Researcher: The target is a bacterial glyoxalase/fosfomycin resistance/dioxygenase domain-containing protein.

Target sequence: MKIVTSLSFKGECRAAFDFYAQVLGGKVTAAYPFGEGPPDMPVDPKYKDWLMHAWLEVGDQAIMGADLPPEFAPNIDKPKNGFDVTYHTDDPAEARRVFDALSDGGKVGTPFAETFWSPGYGNLTDKFGIPWMINTTPKQA

Starting nanobody sequence: DVQLQASGGGSVQAGGSLRLSCVASQNPSNFLVLGWYRQVPGSQRERVALIWRDHTNYAGSVEGRFTISRDNAKNSIYLQMNNLKPEDSAVYYCRAWNPREYWGQGTQVTVSS

Modeller: All structures and binding effects here are model predictions, and experiments might show something different.

Researcher: What does His55→Trp do in the binder's CDR2?

Modeller: The modelled interaction gets stronger, and this design becomes the template. Histidine lies against the target's Leu68 and Phe72, whereas tryptophan keeps Phe72 and trades Leu68 for Met41 and Pro42. Its larger ring probably covers this nonpolar patch better.

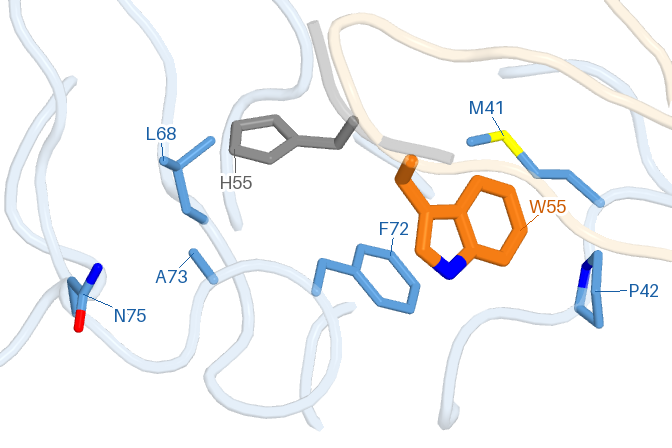
His55→Trp, with the old side chain gray, the new one orange, and target residues including Met41, Pro42, Leu68 and Phe72 blue. In every panel, a dashed line is a polar contact in that particular model; the description keeps to bonds found in a majority of the models.

Researcher: And Asn30→Phe/Trp52→Tyr/Asp54→Gly/Trp55→Gly, across CDR1 and CDR2?

Modeller: Together they weaken the modelled interaction. Binder Tyr52 keeps the tryptophan's partners, and positions 30 and 54 have no stable contact either way. Gly55, however, loses target Met41 and Pro42 and only grazes Phe72. That missing ring is a plausible cause, though it is not isolated.

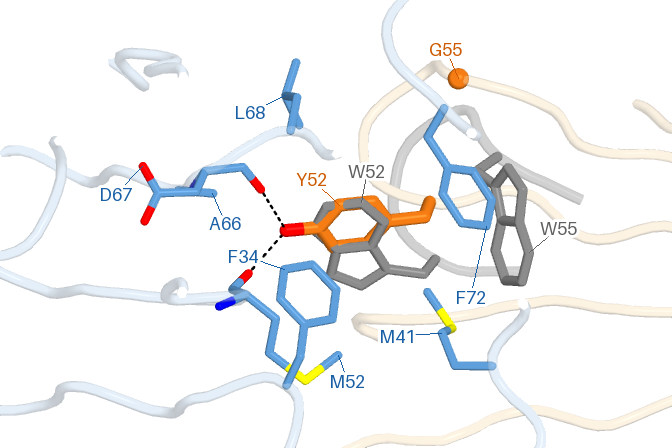
Trp52→Tyr/Trp55→Gly near target Phe34, Met41, Met52, Asp67 and Phe72.

Researcher: What about Asp54→Glu/Asn57→Met in CDR2?

Modeller: The modelled interaction is about the same, so the template stays. Binder position 54 still has no lasting contact. Met57 adds target Met41 and Phe72 to asparagine's Pro42 contact, but binder Trp55 shifts off Met41 and Pro42, so the packing may simply be redistributed.

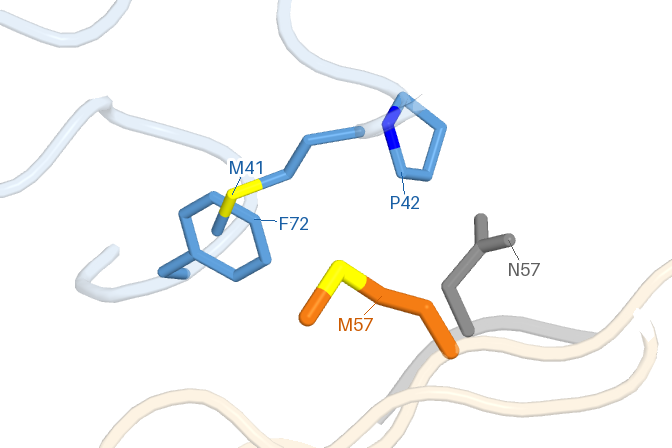
Asn57→Met beside target Met41, Pro42 and Phe72.

Researcher: How does Trp52→Asp/Arg53→Lys/Arg95→Trp/Pro99→Ile, in CDR2 and CDR3, fare?

Modeller: The modelled interaction gets much weaker, and the binder cannot be placed reliably. In the template, Trp52 nestles among target Phe34, Met41, Met52, Leu68 and Phe72. A small, charged aspartate should suit that hydrophobic site poorly, but any of the four mutations could contribute.

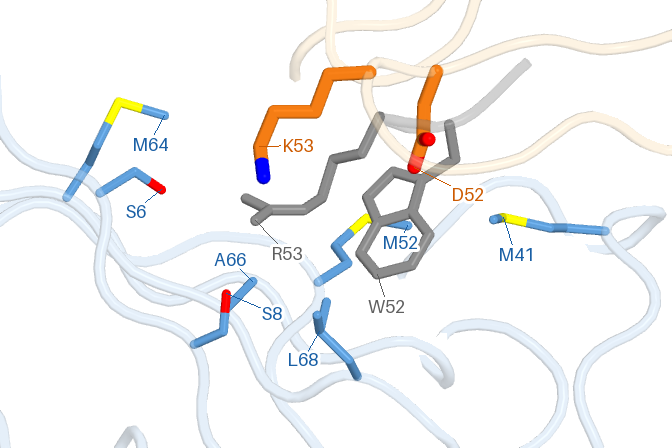
Trp52→Asp/Arg53→Lys laid onto the template's pose, near target Ser6, Met41, Met52 and Leu68.

Researcher: What happens with Leu32→Ala alone, in CDR1?

Modeller: It weakens the modelled interaction. Leucine rests against the target's Tyr32, Met52 and His53, while alanine holds none of them, presumably because a methyl group cannot reach that far.

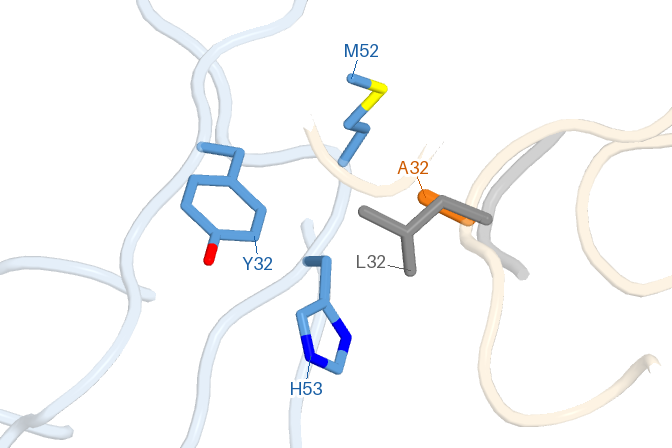
Leu32→Ala facing target Tyr32, Met52 and His53.

Researcher: And Pro28→Val/Trp52→Tyr/Arg53→Leu/Trp55→Phe, in CDR1 and CDR2?

Modeller: The modelled interaction comes out weaker. Binder Tyr52 loses target Leu68, leucine cannot make Arg53's hydrogen bond to target Ser6, and Phe55 exchanges target Met41 and Pro42 for Leu68. Binder position 28 makes no stable contact. This trial cannot separate the losses.

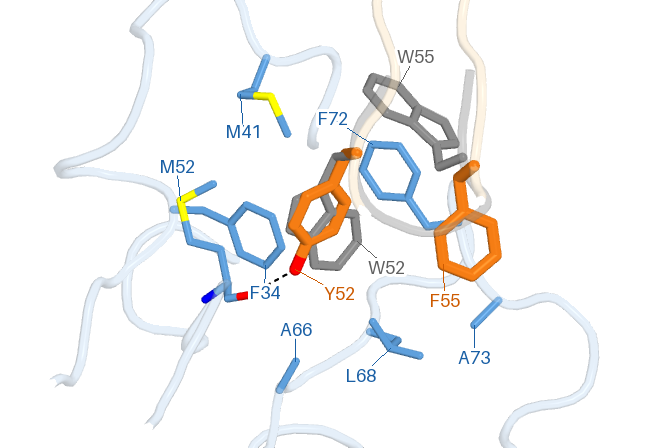
Trp52→Tyr/Trp55→Phe among target Phe34, Met41, Met52, Leu68 and Phe72.

Researcher: What does Arg53→Tyr/Arg95→Gly do, in CDR2 and CDR3?

Modeller: It leaves the modelled interaction essentially unchanged. Binder position 53 swaps its hydrogen bond from target Ser6 to His53. Gly95 gives up a salt bridge to target Asp40, while the binder's framework adjusts: Arg47 leans on that aspartate and Tyr37 turns to target Pro39. These new contacts may compensate.

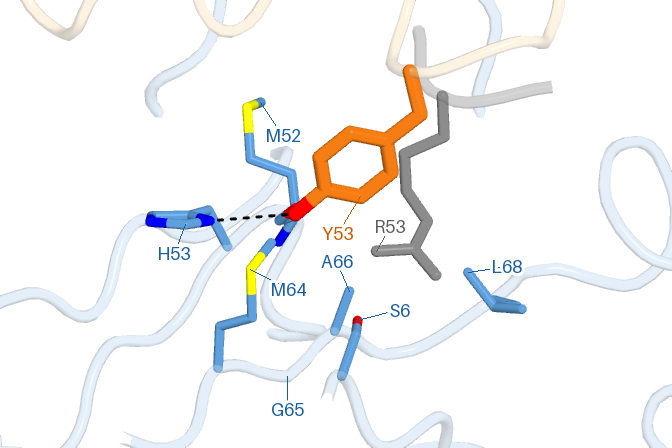
Arg53→Tyr near target Ser6, His53 and Met64.

Researcher: How about Trp52→Tyr/Trp55→Tyr/Pro99→Lys/Glu101→Asp, in the same loops?

Modeller: Here the modelled interaction gets weaker. Binder Lys99 gains a hydrogen bond to target Tyr32, and Asp101 has no steady partner. Binder Tyr52 again loses target Leu68, and Tyr55 leaves target Met41 and Pro42 for Leu68. Smaller rings may cost more than the new bond returns.

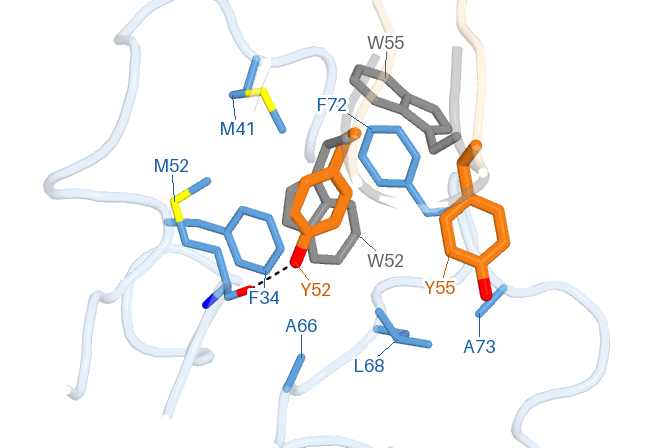
Trp52→Tyr/Trp55→Tyr with target Phe34, Met41, Met52, Leu68 and Phe72.

Researcher: And Pro28→Val/Arg53→Leu/Trp55→Phe/Arg100→Glu, spanning all three CDRs?

Modeller: The modelled interaction holds roughly level. The bond to target Ser6 goes, binder Phe55 lies against target Leu68, Phe72 and Ala73, and binder positions 28 and 100 have no stable contacts. Three of these mutations appear together in a weaker variant carrying Trp52→Tyr, which suggests the tyrosine is the liability there, although Arg100→Glu also differs.

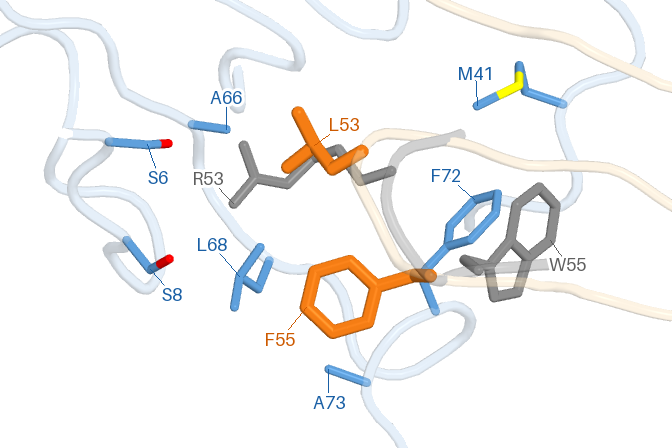
Arg53→Leu/Trp55→Phe near target Ser6, Ala66, Leu68, Phe72 and Ala73.

Researcher: What does Asn57→Met do by itself?

Modeller: There is no appreciable change in the modelled interaction. Methionine again covers target Met41, Pro42 and Phe72, while binder Trp55 moves to target Leu68 and bonds to the Phe72 backbone. The two side chains seem to compete for one surface.

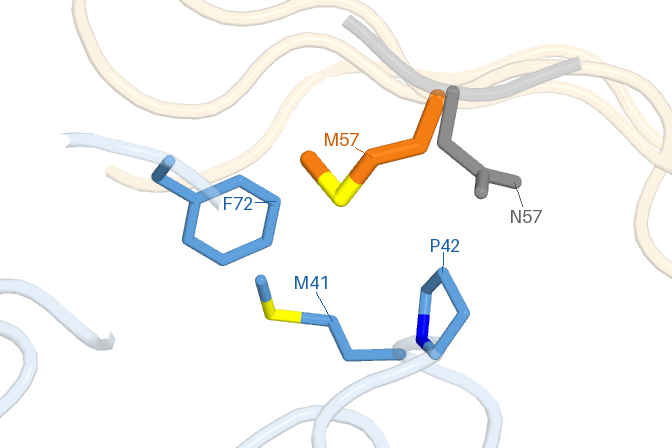
Asn57→Met with target Met41, Pro42 and Phe72.

Researcher: What about Arg95→Asn/Pro99→Thr in CDR3?

Modeller: The modelled interaction stays about as strong. Threonine preserves proline's contact with target Tyr32. Asparagine loses the salt bridge to target Asp40, and binder Tyr37 and Arg47 rearrange much as they do with Gly95, so that bridge looks dispensable.

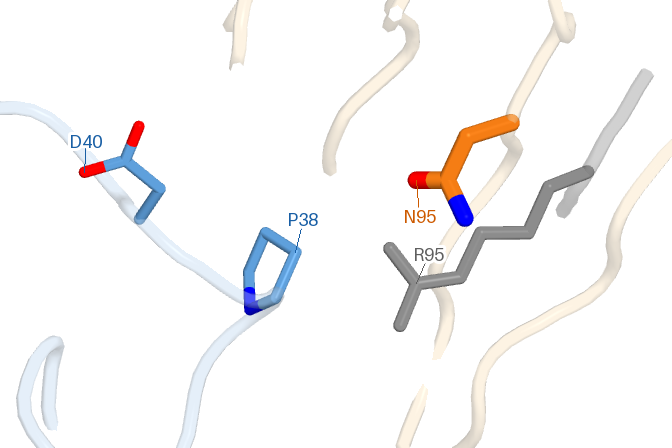
Arg95→Asn beside target Pro38 and Asp40.

Researcher: And Leu32→Gln/Arg95→Asp, in CDR1 and CDR3?

Modeller: This pair strengthens the modelled interaction, and both join Trp55 in the template. Glutamine loses target Met52 but keeps Tyr32 and His53, adding a hydrogen bond to the histidine. Aspartate only brushes target Pro38, and binder Tyr37 switches from target Asp40 to the Pro39 backbone. That switch also occurs in trials with no gain, so glutamine's bond may matter, but neither mutation is tested alone.

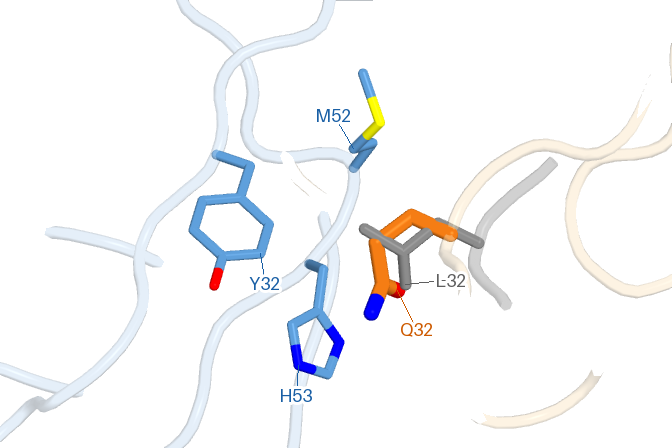
Leu32→Gln facing target Tyr32, Met52 and His53.

Researcher: What comes of Gln32→His/Asp54→Glu/Asp95→Asn/Glu101→Leu, across the three CDRs?

Modeller: The modelled interaction gets stronger, and all four enter the template. Binder His32 stays against target Tyr32 and His53 without the hydrogen bond, and binder Glu54 has no stable partner. Asn95 still grazes target Pro38, while Leu101 keeps only target Pro39 of glutamate's two proline contacts. These contacts do not explain the gain. Removing negative charges near target Asp40 might help, as might binder Trp52 and Trp55 now reaching target Pro69 and Leu68, respectively.

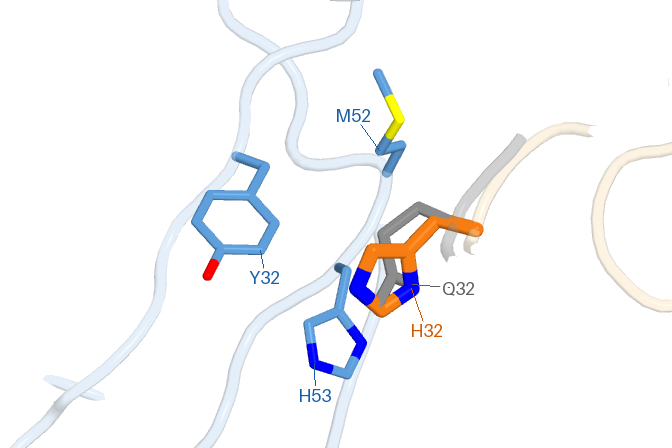
Gln32→His beside target Tyr32, Met52 and His53.

Researcher: What does Trp52→Leu do in CDR2?

Modeller: It makes the modelled interaction weaker. Leucine retains target Phe34 and Phe72 but loses Met52, Ala66, Leu68 and Pro69, along with the hydrogen bond to the target's Met52 backbone. Being hydrophobic is apparently not enough.

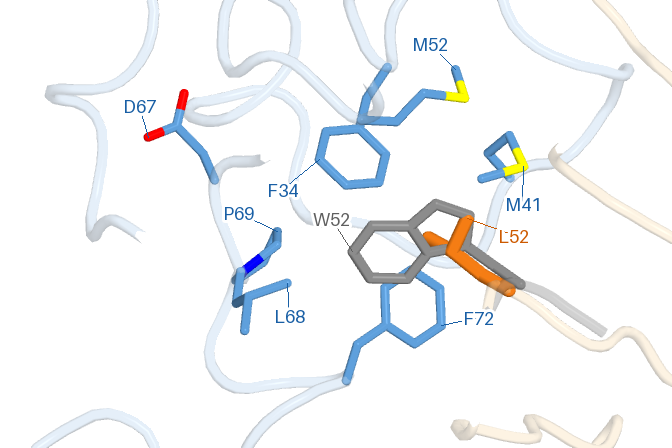
Trp52→Leu among target Phe34, Met52, Leu68, Pro69 and Phe72.

Researcher: And Trp52→Phe?

Modeller: The modelled interaction weakens here too. Phenylalanine touches target Phe34, Met41, Met52 and Phe72, but misses Ala66, Leu68 and Pro69 and cannot donate the backbone hydrogen bond. The tyrosine variants keep that bond and still fall behind, so tryptophan's breadth probably matters as well.

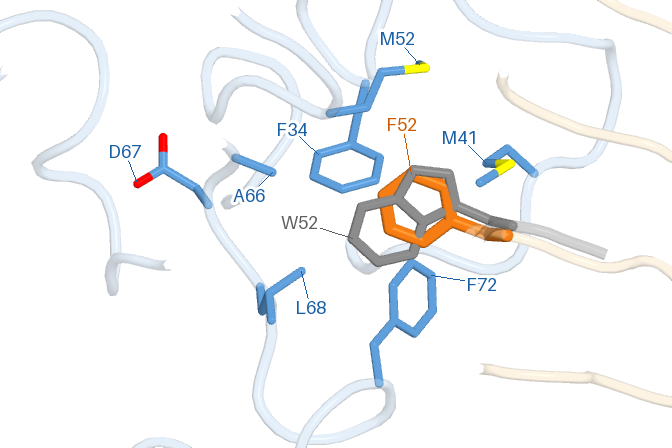
Trp52→Phe among target Phe34, Met41, Met52, Ala66, Leu68 and Phe72.

Researcher: How does Trp52→Ile/Trp55→Ile fare?

Modeller: The modelled interaction becomes far weaker. Binder Ile52 meets only target Met41, Pro42 and Phe72, and Ile55 keeps just that phenylalanine. Both hydrogen bonds to the target backbone, at Met52 and Phe72, disappear. Short branched chains seem unable to replace the pair of broad rings.

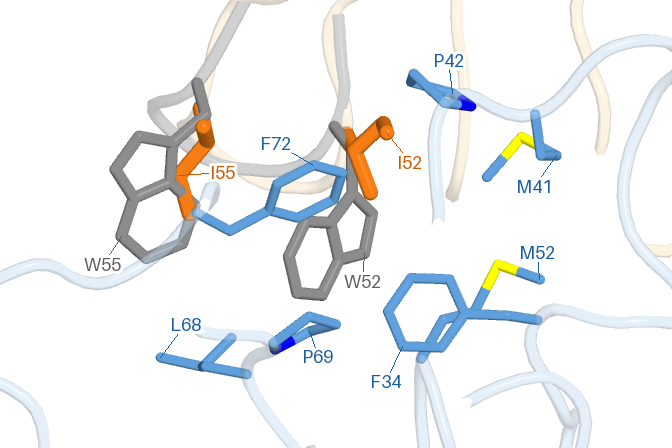
Trp52→Ile/Trp55→Ile near target Phe34, Met41, Pro42, Met52 and Phe72.

Researcher: What about Trp52→Val/Trp97→Lys, in CDR2 and CDR3?

Modeller: The result is a much weaker modelled interaction, with no dependable binding arrangement. In the template, Trp97 lies along target Tyr32, Glu36, Gly37, Pro38 and Met52 and bonds to the Glu36 backbone. The mutations probably remove two anchors at once, though Trp97's own share is unknown.

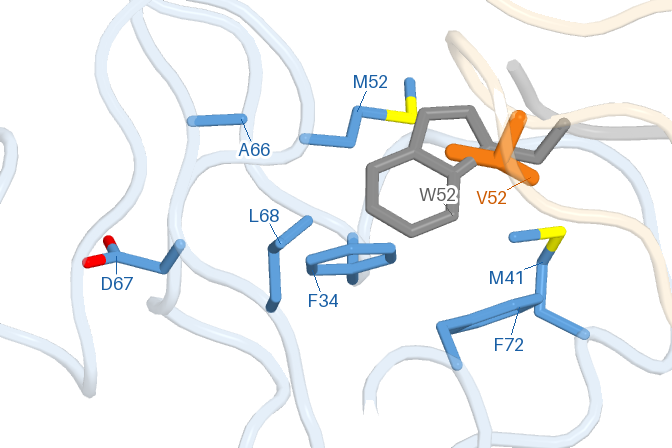
Trp52→Val with target Phe34, Met41, Met52, Leu68 and Phe72.

Researcher: And His32→Leu in CDR1?

Modeller: The modelled interaction is much the same, so histidine stays. Both side chains rest on target Tyr32 and His53. Given the loss with alanine, reaching those rings seems more important than polarity.

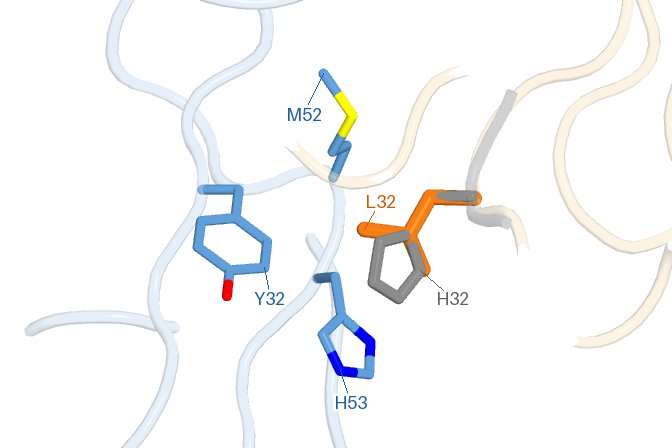
His32→Leu facing target Tyr32, Met52 and His53.

Researcher: Which design is best overall?

Modeller: It is the template carrying Leu32→His/Asp54→Glu/His55→Trp/Arg95→Asn/Glu101→Leu. Its modelled interaction is far stronger than the starting design's, and its interface is predicted with moderate confidence.

Final sequence: DVQLQASGGGSVQAGGSLRLSCVASQNPSNFHVLGWYRQVPGSQRERVALIWREWTNYAGSVEGRFTISRDNAKNSIYLQMNNLKPEDSAVYYCNAWNPRLYWGQGTQVTVSS

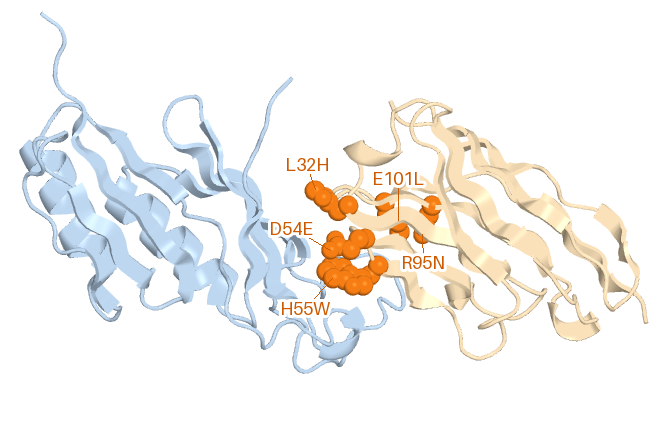
The whole final complex, with the target pale blue, the binder pale orange and side chains that differ from the start as orange spheres.

Researcher: So what does this target want from a binder?

Modeller: The predictions favor broad aromatic side chains in CDR2. Tryptophan at binder position 52 is the clearest preference, spanning target Phe34, Met52, Leu68 and Phe72 while donating a hydrogen bond to the backbone. At binder position 55, tryptophan beats histidine beside target Phe72, and phenylalanine may be tolerated. Binder position 32 needs enough length to reach target Tyr32 and His53, which histidine, leucine and glutamine all supply.

The target's loop from Glu36 to Pro42 is held by binder Trp97, Val33, Leu50 and Leu101, with framework Tyr37, Arg47 and Trp103, although most of these are never varied. The favored design has neutral residues at binder positions 95 and 101, and neither Arg95's salt bridge nor Arg53's hydrogen bond appears essential. Extra contacts from methionine at binder position 57 bring no predicted gain. The predictions argue against trimming binder position 32 to alanine, shrinking Trp52, and above all replacing Trp52 together with another interface tryptophan.